Biochemist: The target is a DUF4214 domain-containing protein from Oscillatoriales, possibly just one domain of it. The site spans several helices and adjoining loops, and the binder is an antibody Fv.

Target sequence: MNPEATQRLQESIQKTLSTHAKSDKSYLWMAYWVIFEREADADGLEGWLNDIKSGLSRADVIKKMVESSEFKKRLSDVTS

Starting heavy and light chains: VH: EVQLVESGGGLVQPGGSLRLSCAASGYTYDDNVVHWVRQAPGKGLEWVGYNFLILGKKNYNEKFKGRFTISSDKSKNTAYLQMNSLRAEDTAVYYCSRLDFLDDGYYWGQGTLVTVSS VL: DIQMTQSPSSLSASVGDRVTITCRASQAIGKALAWYQQKPGKAPKLLIYSASRLQTGVPSRFSGSGSGTDFTLTISSLQPEDFATYYCQEEYNRPRTFGQGTKVEIK

Structural biologist: Structures and outcomes here are all computed, with each change judged from a modelled interface and nothing measured. Numbering is sequential along each chain. Binder residues are marked heavy or light, and unmarked residues belong to the target.

Biochemist: What does heavy Leu55Thr/Phe101Met/Asp104Phe do?

Structural biologist: It is predicted to be neutral, so the starting design remains the current lead. Heavy Thr55 loses Thr16 and only grazes Val34. Heavy Met101 keeps Trp29 and Met30 but exchanges Trp33 for Ser26, while heavy Phe104 trades a salt bridge with Lys25 for packing against Lys25 and Trp29. Gains and losses may cancel.

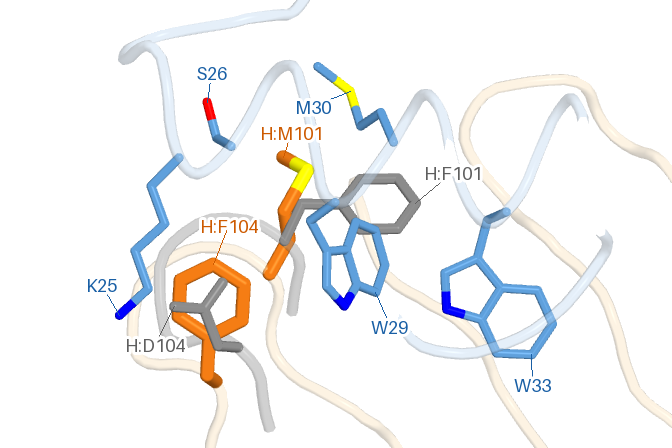
Heavy Phe101Met/Asp104Phe near Lys25, Trp29 and Trp33, with old side chains gray, new ones orange and target residues blue. In every panel, a dashed line is a polar contact in that particular model; only those that persist from model to model count as bonds in the text.

Biochemist: And heavy Val33Gly/Lys57Asn?

Structural biologist: That candidate scores below the current lead and cannot be placed reliably. Heavy Val33 rests against Trp33, and heavy Lys57 forms a salt bridge with Glu37. Glycine removes the packing side chain and asparagine removes the charge, so either could be responsible.

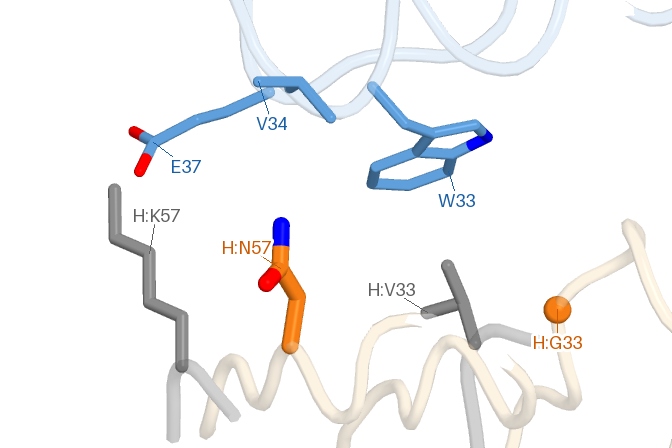
Heavy Val33Gly/Lys57Asn beside Trp33, Val34 and Glu37.

Biochemist: How about heavy Val33Phe with light Tyr49Ile/Tyr92His?

Structural biologist: This is predicted to impair binding, and its pose is uncertain. Phenylalanine may crowd Trp33 where heavy Val33 fits. Light Tyr49 has no consistent partner, and light Tyr92 hydrogen-bonds to Arg74 through the backbone, so their contacts offer little explanation.

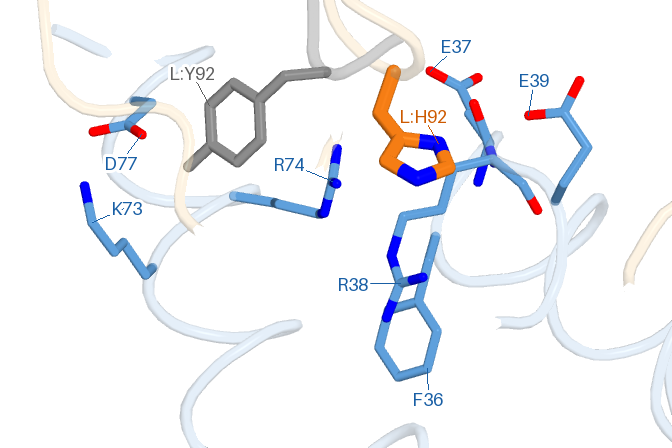
Light Tyr92His, laid onto the earlier pose, near Arg38, Arg74 and Asp77.

Biochemist: What happens with heavy His35Leu/Phe101Leu?

Structural biologist: It scores far below the current lead, with no dependable binding geometry. Both original rings touch Trp33, and heavy Phe101 also meets Trp29 and Met30. Leucines may fit these tryptophans poorly, though the two effects cannot be separated.

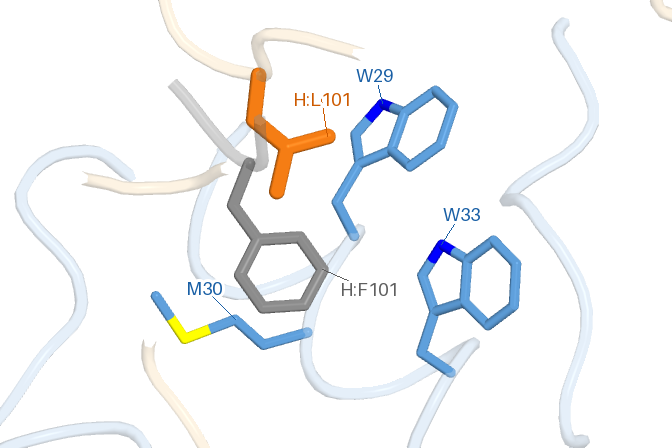
Heavy Phe101Leu beside Trp29, Met30 and Trp33.

Biochemist: And heavy Val33Thr with light Ser50Lys/Arg96Leu?

Structural biologist: By the model it is much less likely to bind, and its placement is unresolved. Threonine puts a hydroxyl where heavy Val33 meets Trp33. Lysine adds bulk where light Ser50 sits against Asp41. Leucine cannot reproduce light Arg96's hydrogen bond to the Glu37 backbone. Any of these could contribute.

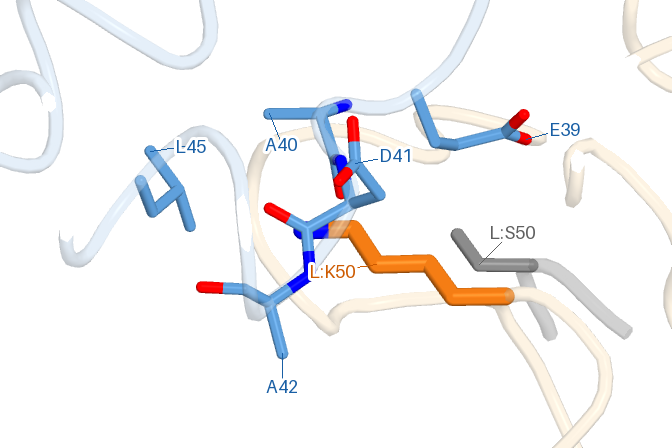
Light Ser50Lys, laid onto the earlier pose, near Glu39, Asp41 and Ala42.

Biochemist: What about heavy Asp104Arg with light Arg53Lys?

Structural biologist: It scores level with the current lead and is not kept. Reversing the charge at heavy 104 exchanges the Lys25 salt bridge for one with Glu39, plus contact with Trp29. Light Lys53 still touches Ala42 but loses arginine's bridge to Asp43. With both charges nearby, heavy 104 apparently finds a partner either way.

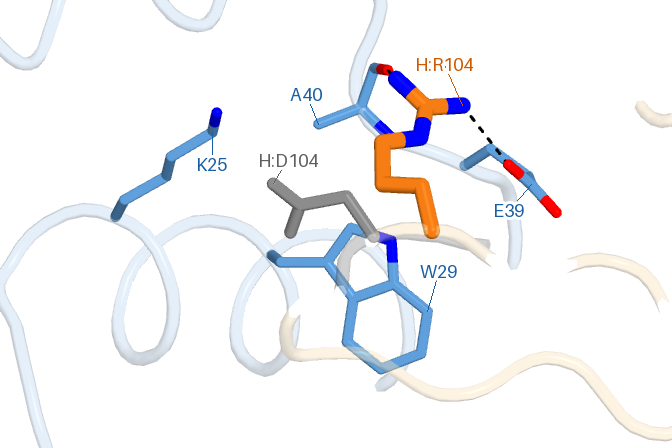
Heavy Asp104Arg among Lys25, Trp29 and Glu39.

Biochemist: How does heavy Phe52Gly fare?

Structural biologist: The replacement is predicted to be deleterious, leaving no trustworthy pose. Heavy Phe52 covers Trp33 and Val34, and glycine removes that cover while loosening the backbone. Since nothing else changes, this position evidently matters.

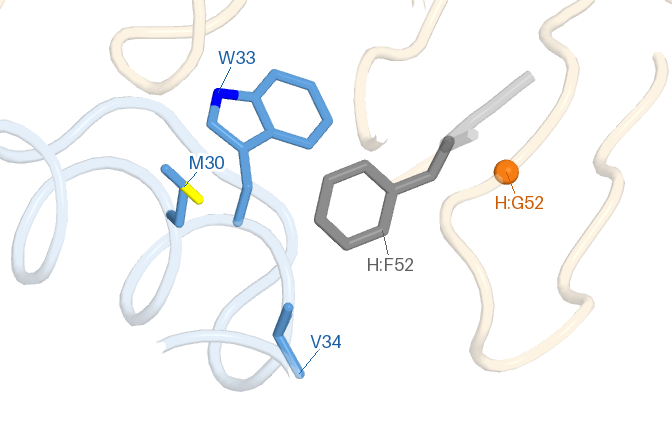
Heavy Phe52Gly, laid onto the earlier pose, beside Met30, Trp33 and Val34.

Biochemist: And light Tyr49Leu/Arg94Ala?

Structural biologist: Predicted binding is essentially unchanged, so the starting design stays. Light 49 has no regular partner with either side chain. Light Ala94 gives up the salt bridge to Glu37, while an unfavorable approach between light Glu91 and Glu39 disappears. That bridge seems dispensable, or its loss is offset.

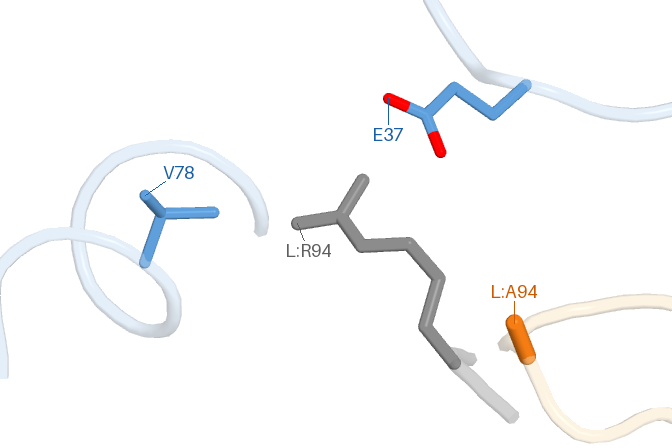
Light Arg94Ala near Glu37 and Val78.

Biochemist: What comes of heavy Ile54Leu/Phe101Tyr?

Structural biologist: It scores above the starting design and becomes the current lead. Heavy 54 shifts from Thr16 and Met30 to His20. Heavy Tyr101 keeps Trp29 and leaves Met30 and Trp33, but hydrogen-bonds to Ser26 and, through backbone, to Lys25. Heavy Val33 and Phe52 also reach Trp29, and the repulsion at light Glu91 goes. A ring with a polar tip plausibly suits this edge of the hydrophobic patch, though neither replacement is isolated.

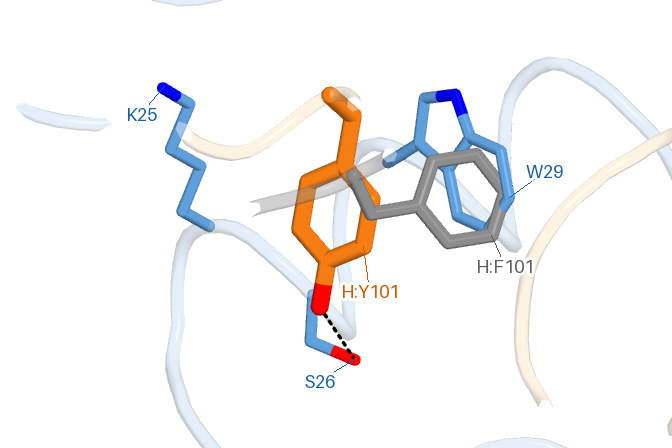
Heavy Phe101Tyr near Lys25, Ser26 and Trp29, with the old binder laid onto the new pose.

Biochemist: And light Tyr49Ile/Glu91Ser?

Structural biologist: It is far inferior by the score, and the model cannot settle on a pose. In the current lead, light Tyr49 touches Ala42 and light Glu91 only brushes Arg38. Such modest contacts do not explain so large a drop.

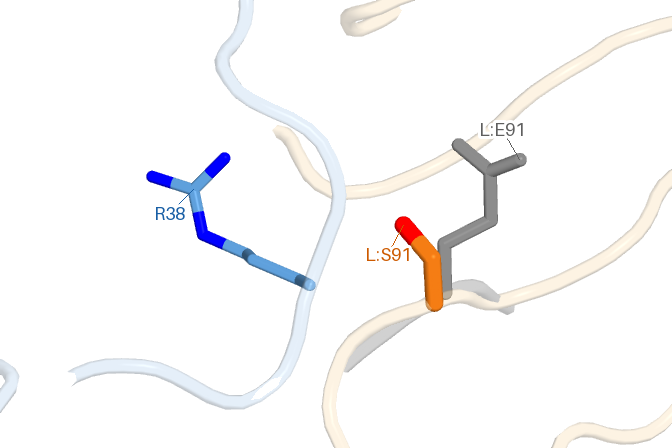
Light Glu91Ser near Arg38.

Biochemist: What does light Ala32Val do?

Structural biologist: It is predicted to improve binding and is carried forward. Alanine has no lasting contact, whereas valine reaches Arg38, probably filling a small gap beside that long side chain. Light Ser50 gains Ala42, although a few contacts with Met30 and Trp33 fade. Here a single replacement earns the credit.

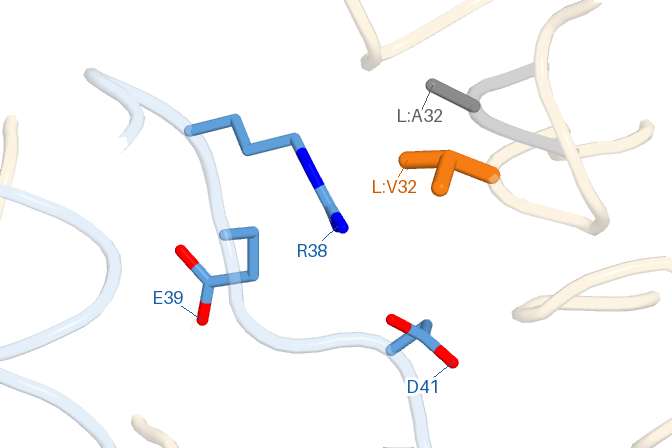
Light Ala32Val beside Arg38, Glu39 and Asp41.

Biochemist: How about heavy Leu54Ile/Asp104Met?

Structural biologist: It scores about the same, and the current lead stands. Heavy Ile54 keeps His20 and adds Met30. Heavy Asp104 now only skims Lys25, and methionine touches Leu45 instead. The extra hydrophobic contact brings no clear predicted gain.

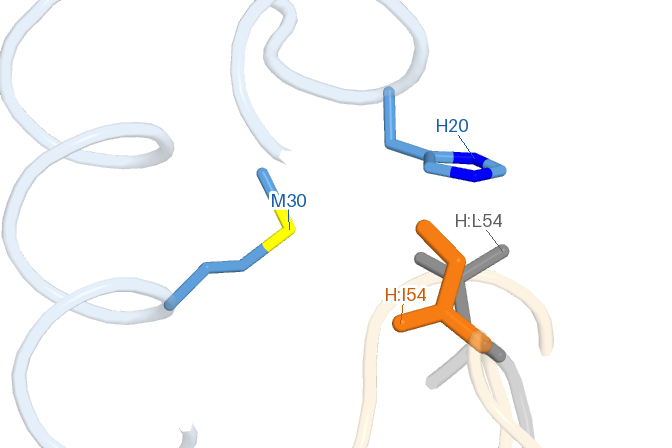
Heavy Leu54Ile beside His20 and Met30.

Biochemist: And heavy Asp31Val with light Gly30Glu?

Structural biologist: This candidate is more likely to bind, by the model, and becomes the current lead. Heavy Asp31 has only glancing contact with Lys22 and Trp29, while valine nestles against His20 and Met30. Light Glu30 forms a salt bridge with Arg38 where glycine has no partner, although acidic Asp41 and Glu70 lie close. Heavy Tyr50 gains a hydrogen bond to Glu37, and heavy Tyr101 loses its bond to Lys25. Either the new packing or the charge pair could drive the gain.

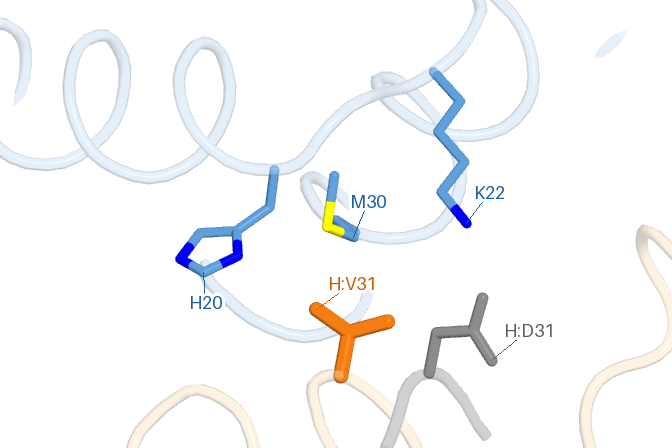
Heavy Asp31Val near His20, Lys22 and Met30.

Biochemist: What about heavy Leu54Ile with light Asn93Lys/Arg94Ile?

Structural biologist: It is superior by the score, and all three are kept. Heavy Ile54 retains His20 but leaves Thr16. Light Lys93 just reaches Arg74 and Asp77, where asparagine has no partner. Light Ile94 lies against Glu37, as the arginine does by this stage, with no salt bridge to lose. Neighboring heavy-chain contacts rearrange, but nothing clearly accounts for the gain.

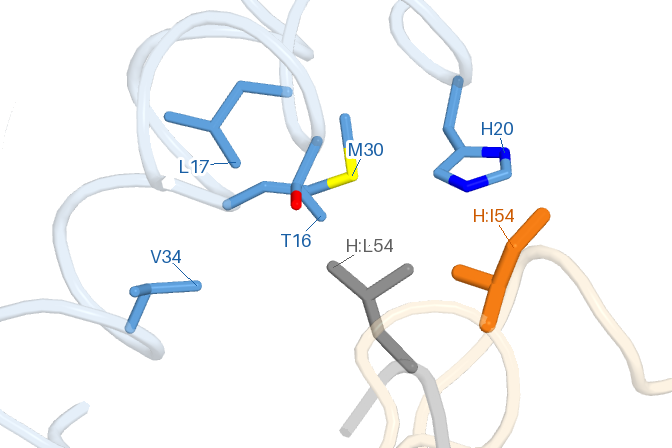
Heavy Leu54Ile near Thr16, His20 and Met30.

Biochemist: How does heavy Leu99Asn/Tyr106Arg fare?

Structural biologist: The pair is predicted to be beneficial and joins the current lead. Heavy Leu99 hardly reaches Trp29 and Glu39, whereas asparagine hydrogen-bonds to Glu39. Heavy Tyr106 has no stable contact by now, and arginine brings positive charge just within reach of Glu39. Heavy Asp103 also gains a salt bridge with Lys25. Polar partners probably suit that carboxylate, though the credit cannot be divided.

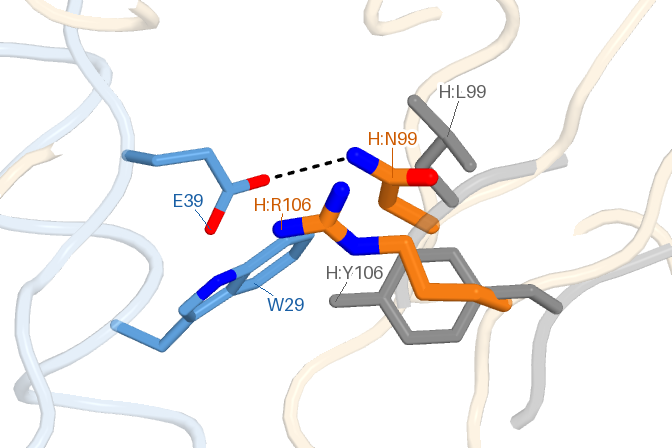
Heavy Leu99Asn/Tyr106Arg near Trp29 and Glu39.

Biochemist: And heavy Leu53Glu?

Structural biologist: It is neutral by the score and is not adopted. Neither side chain engages the target, which probably explains the tolerance. Elsewhere, heavy Phe52 gains Met30 and heavy Asn99 loses its bond to Glu39, so that bond may be marginal.

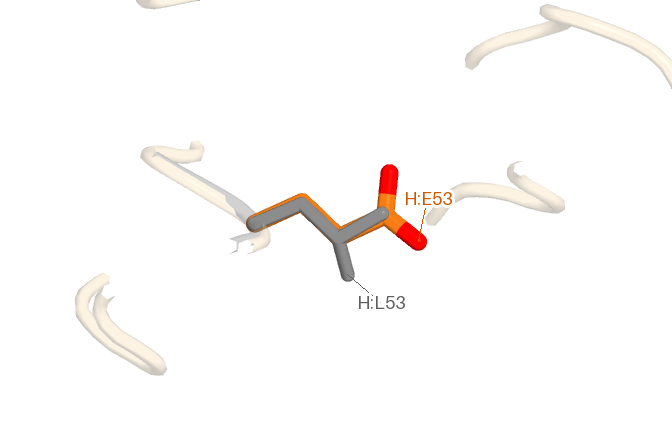
Heavy Leu53Glu, with no target residue close enough to draw.

Biochemist: What happens with heavy Ile54Leu and light Arg96Leu?

Structural biologist: The candidate scores alongside the current lead, which stays. Heavy Leu54 still touches His20 but loses a backbone hydrogen bond there, and light Leu96 loses the bond to the Glu37 backbone. Neither looks essential here. That hints that light Arg96Leu does not explain the earlier large drop on its own, although the background differs.

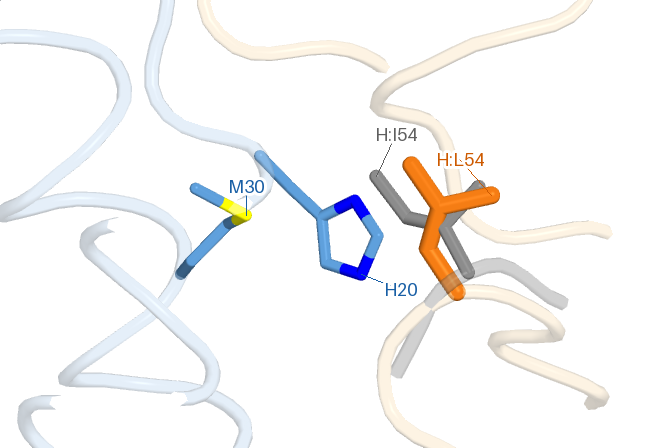
Heavy Ile54Leu beside His20 and Met30.

Biochemist: Which design comes out best overall?

Structural biologist: The current lead, which scores far above the start and has a confidently predicted interface. It carries heavy Asp31Val/Leu99Asn/Phe101Tyr/Tyr106Arg and light Gly30Glu/Ala32Val/Asn93Lys/Arg94Ile, with heavy 54 back at isoleucine.

Final sequences: VH: EVQLVESGGGLVQPGGSLRLSCAASGYTYDVNVVHWVRQAPGKGLEWVGYNFLILGKKNYNEKFKGRFTISSDKSKNTAYLQMNSLRAEDTAVYYCSRNDYLDDGRYWGQGTLVTVSS VL: DIQMTQSPSSLSASVGDRVTITCRASQAIEKVLAWYQQKPGKAPKLLIYSASRLQTGVPSRFSGSGSGTDFTLTISSLQPEDFATYYCQEEYKIPRTFGQGTKVEIK

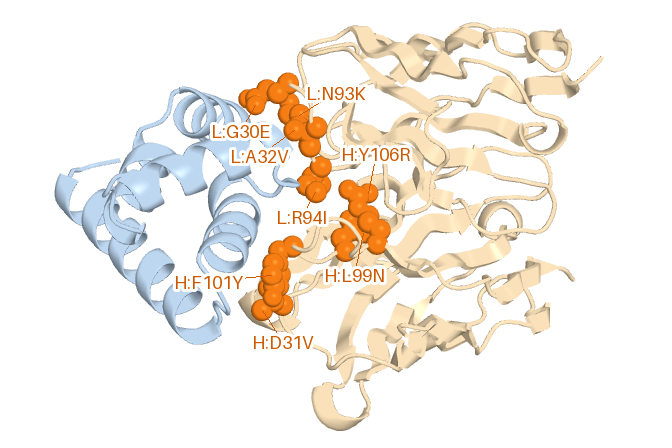
The final complex, with the target pale blue, the binder pale orange and side chains that differ from the start as orange spheres.

Biochemist: So what does this target want from a binder?

Structural biologist: The predictions favor close hydrophobic and aromatic cover over Trp29, Met30, Trp33 and Val34. Heavy Val31, Val33, His35, Tyr50, Phe52, Leu55 and Tyr101 supply it, with isoleucine or leucine at heavy 54 beside His20.

Around that patch, they favor hydrogen-bond donors at heavy 50 and 99 for Glu37 and Glu39, and a compact hydrophobic side chain at light 32 against Arg38. Charges are matched too: light Glu30 with Arg38, heavy Asp30 with Lys22, heavy Asp103 with Lys25, and light Lys31 and Arg53 with Asp43. Of all these, only heavy Phe52 and light Val32 have support from single replacements.

The predictions argue against stripping the side chain from heavy 52. They also suggest caution at heavy 33 and 35, with lysine at light 50, and with isoleucine at light 49 or serine at light 91, although those setbacks all involve combined replacements. Heavy 53 and 104 and light 94 appear more forgiving.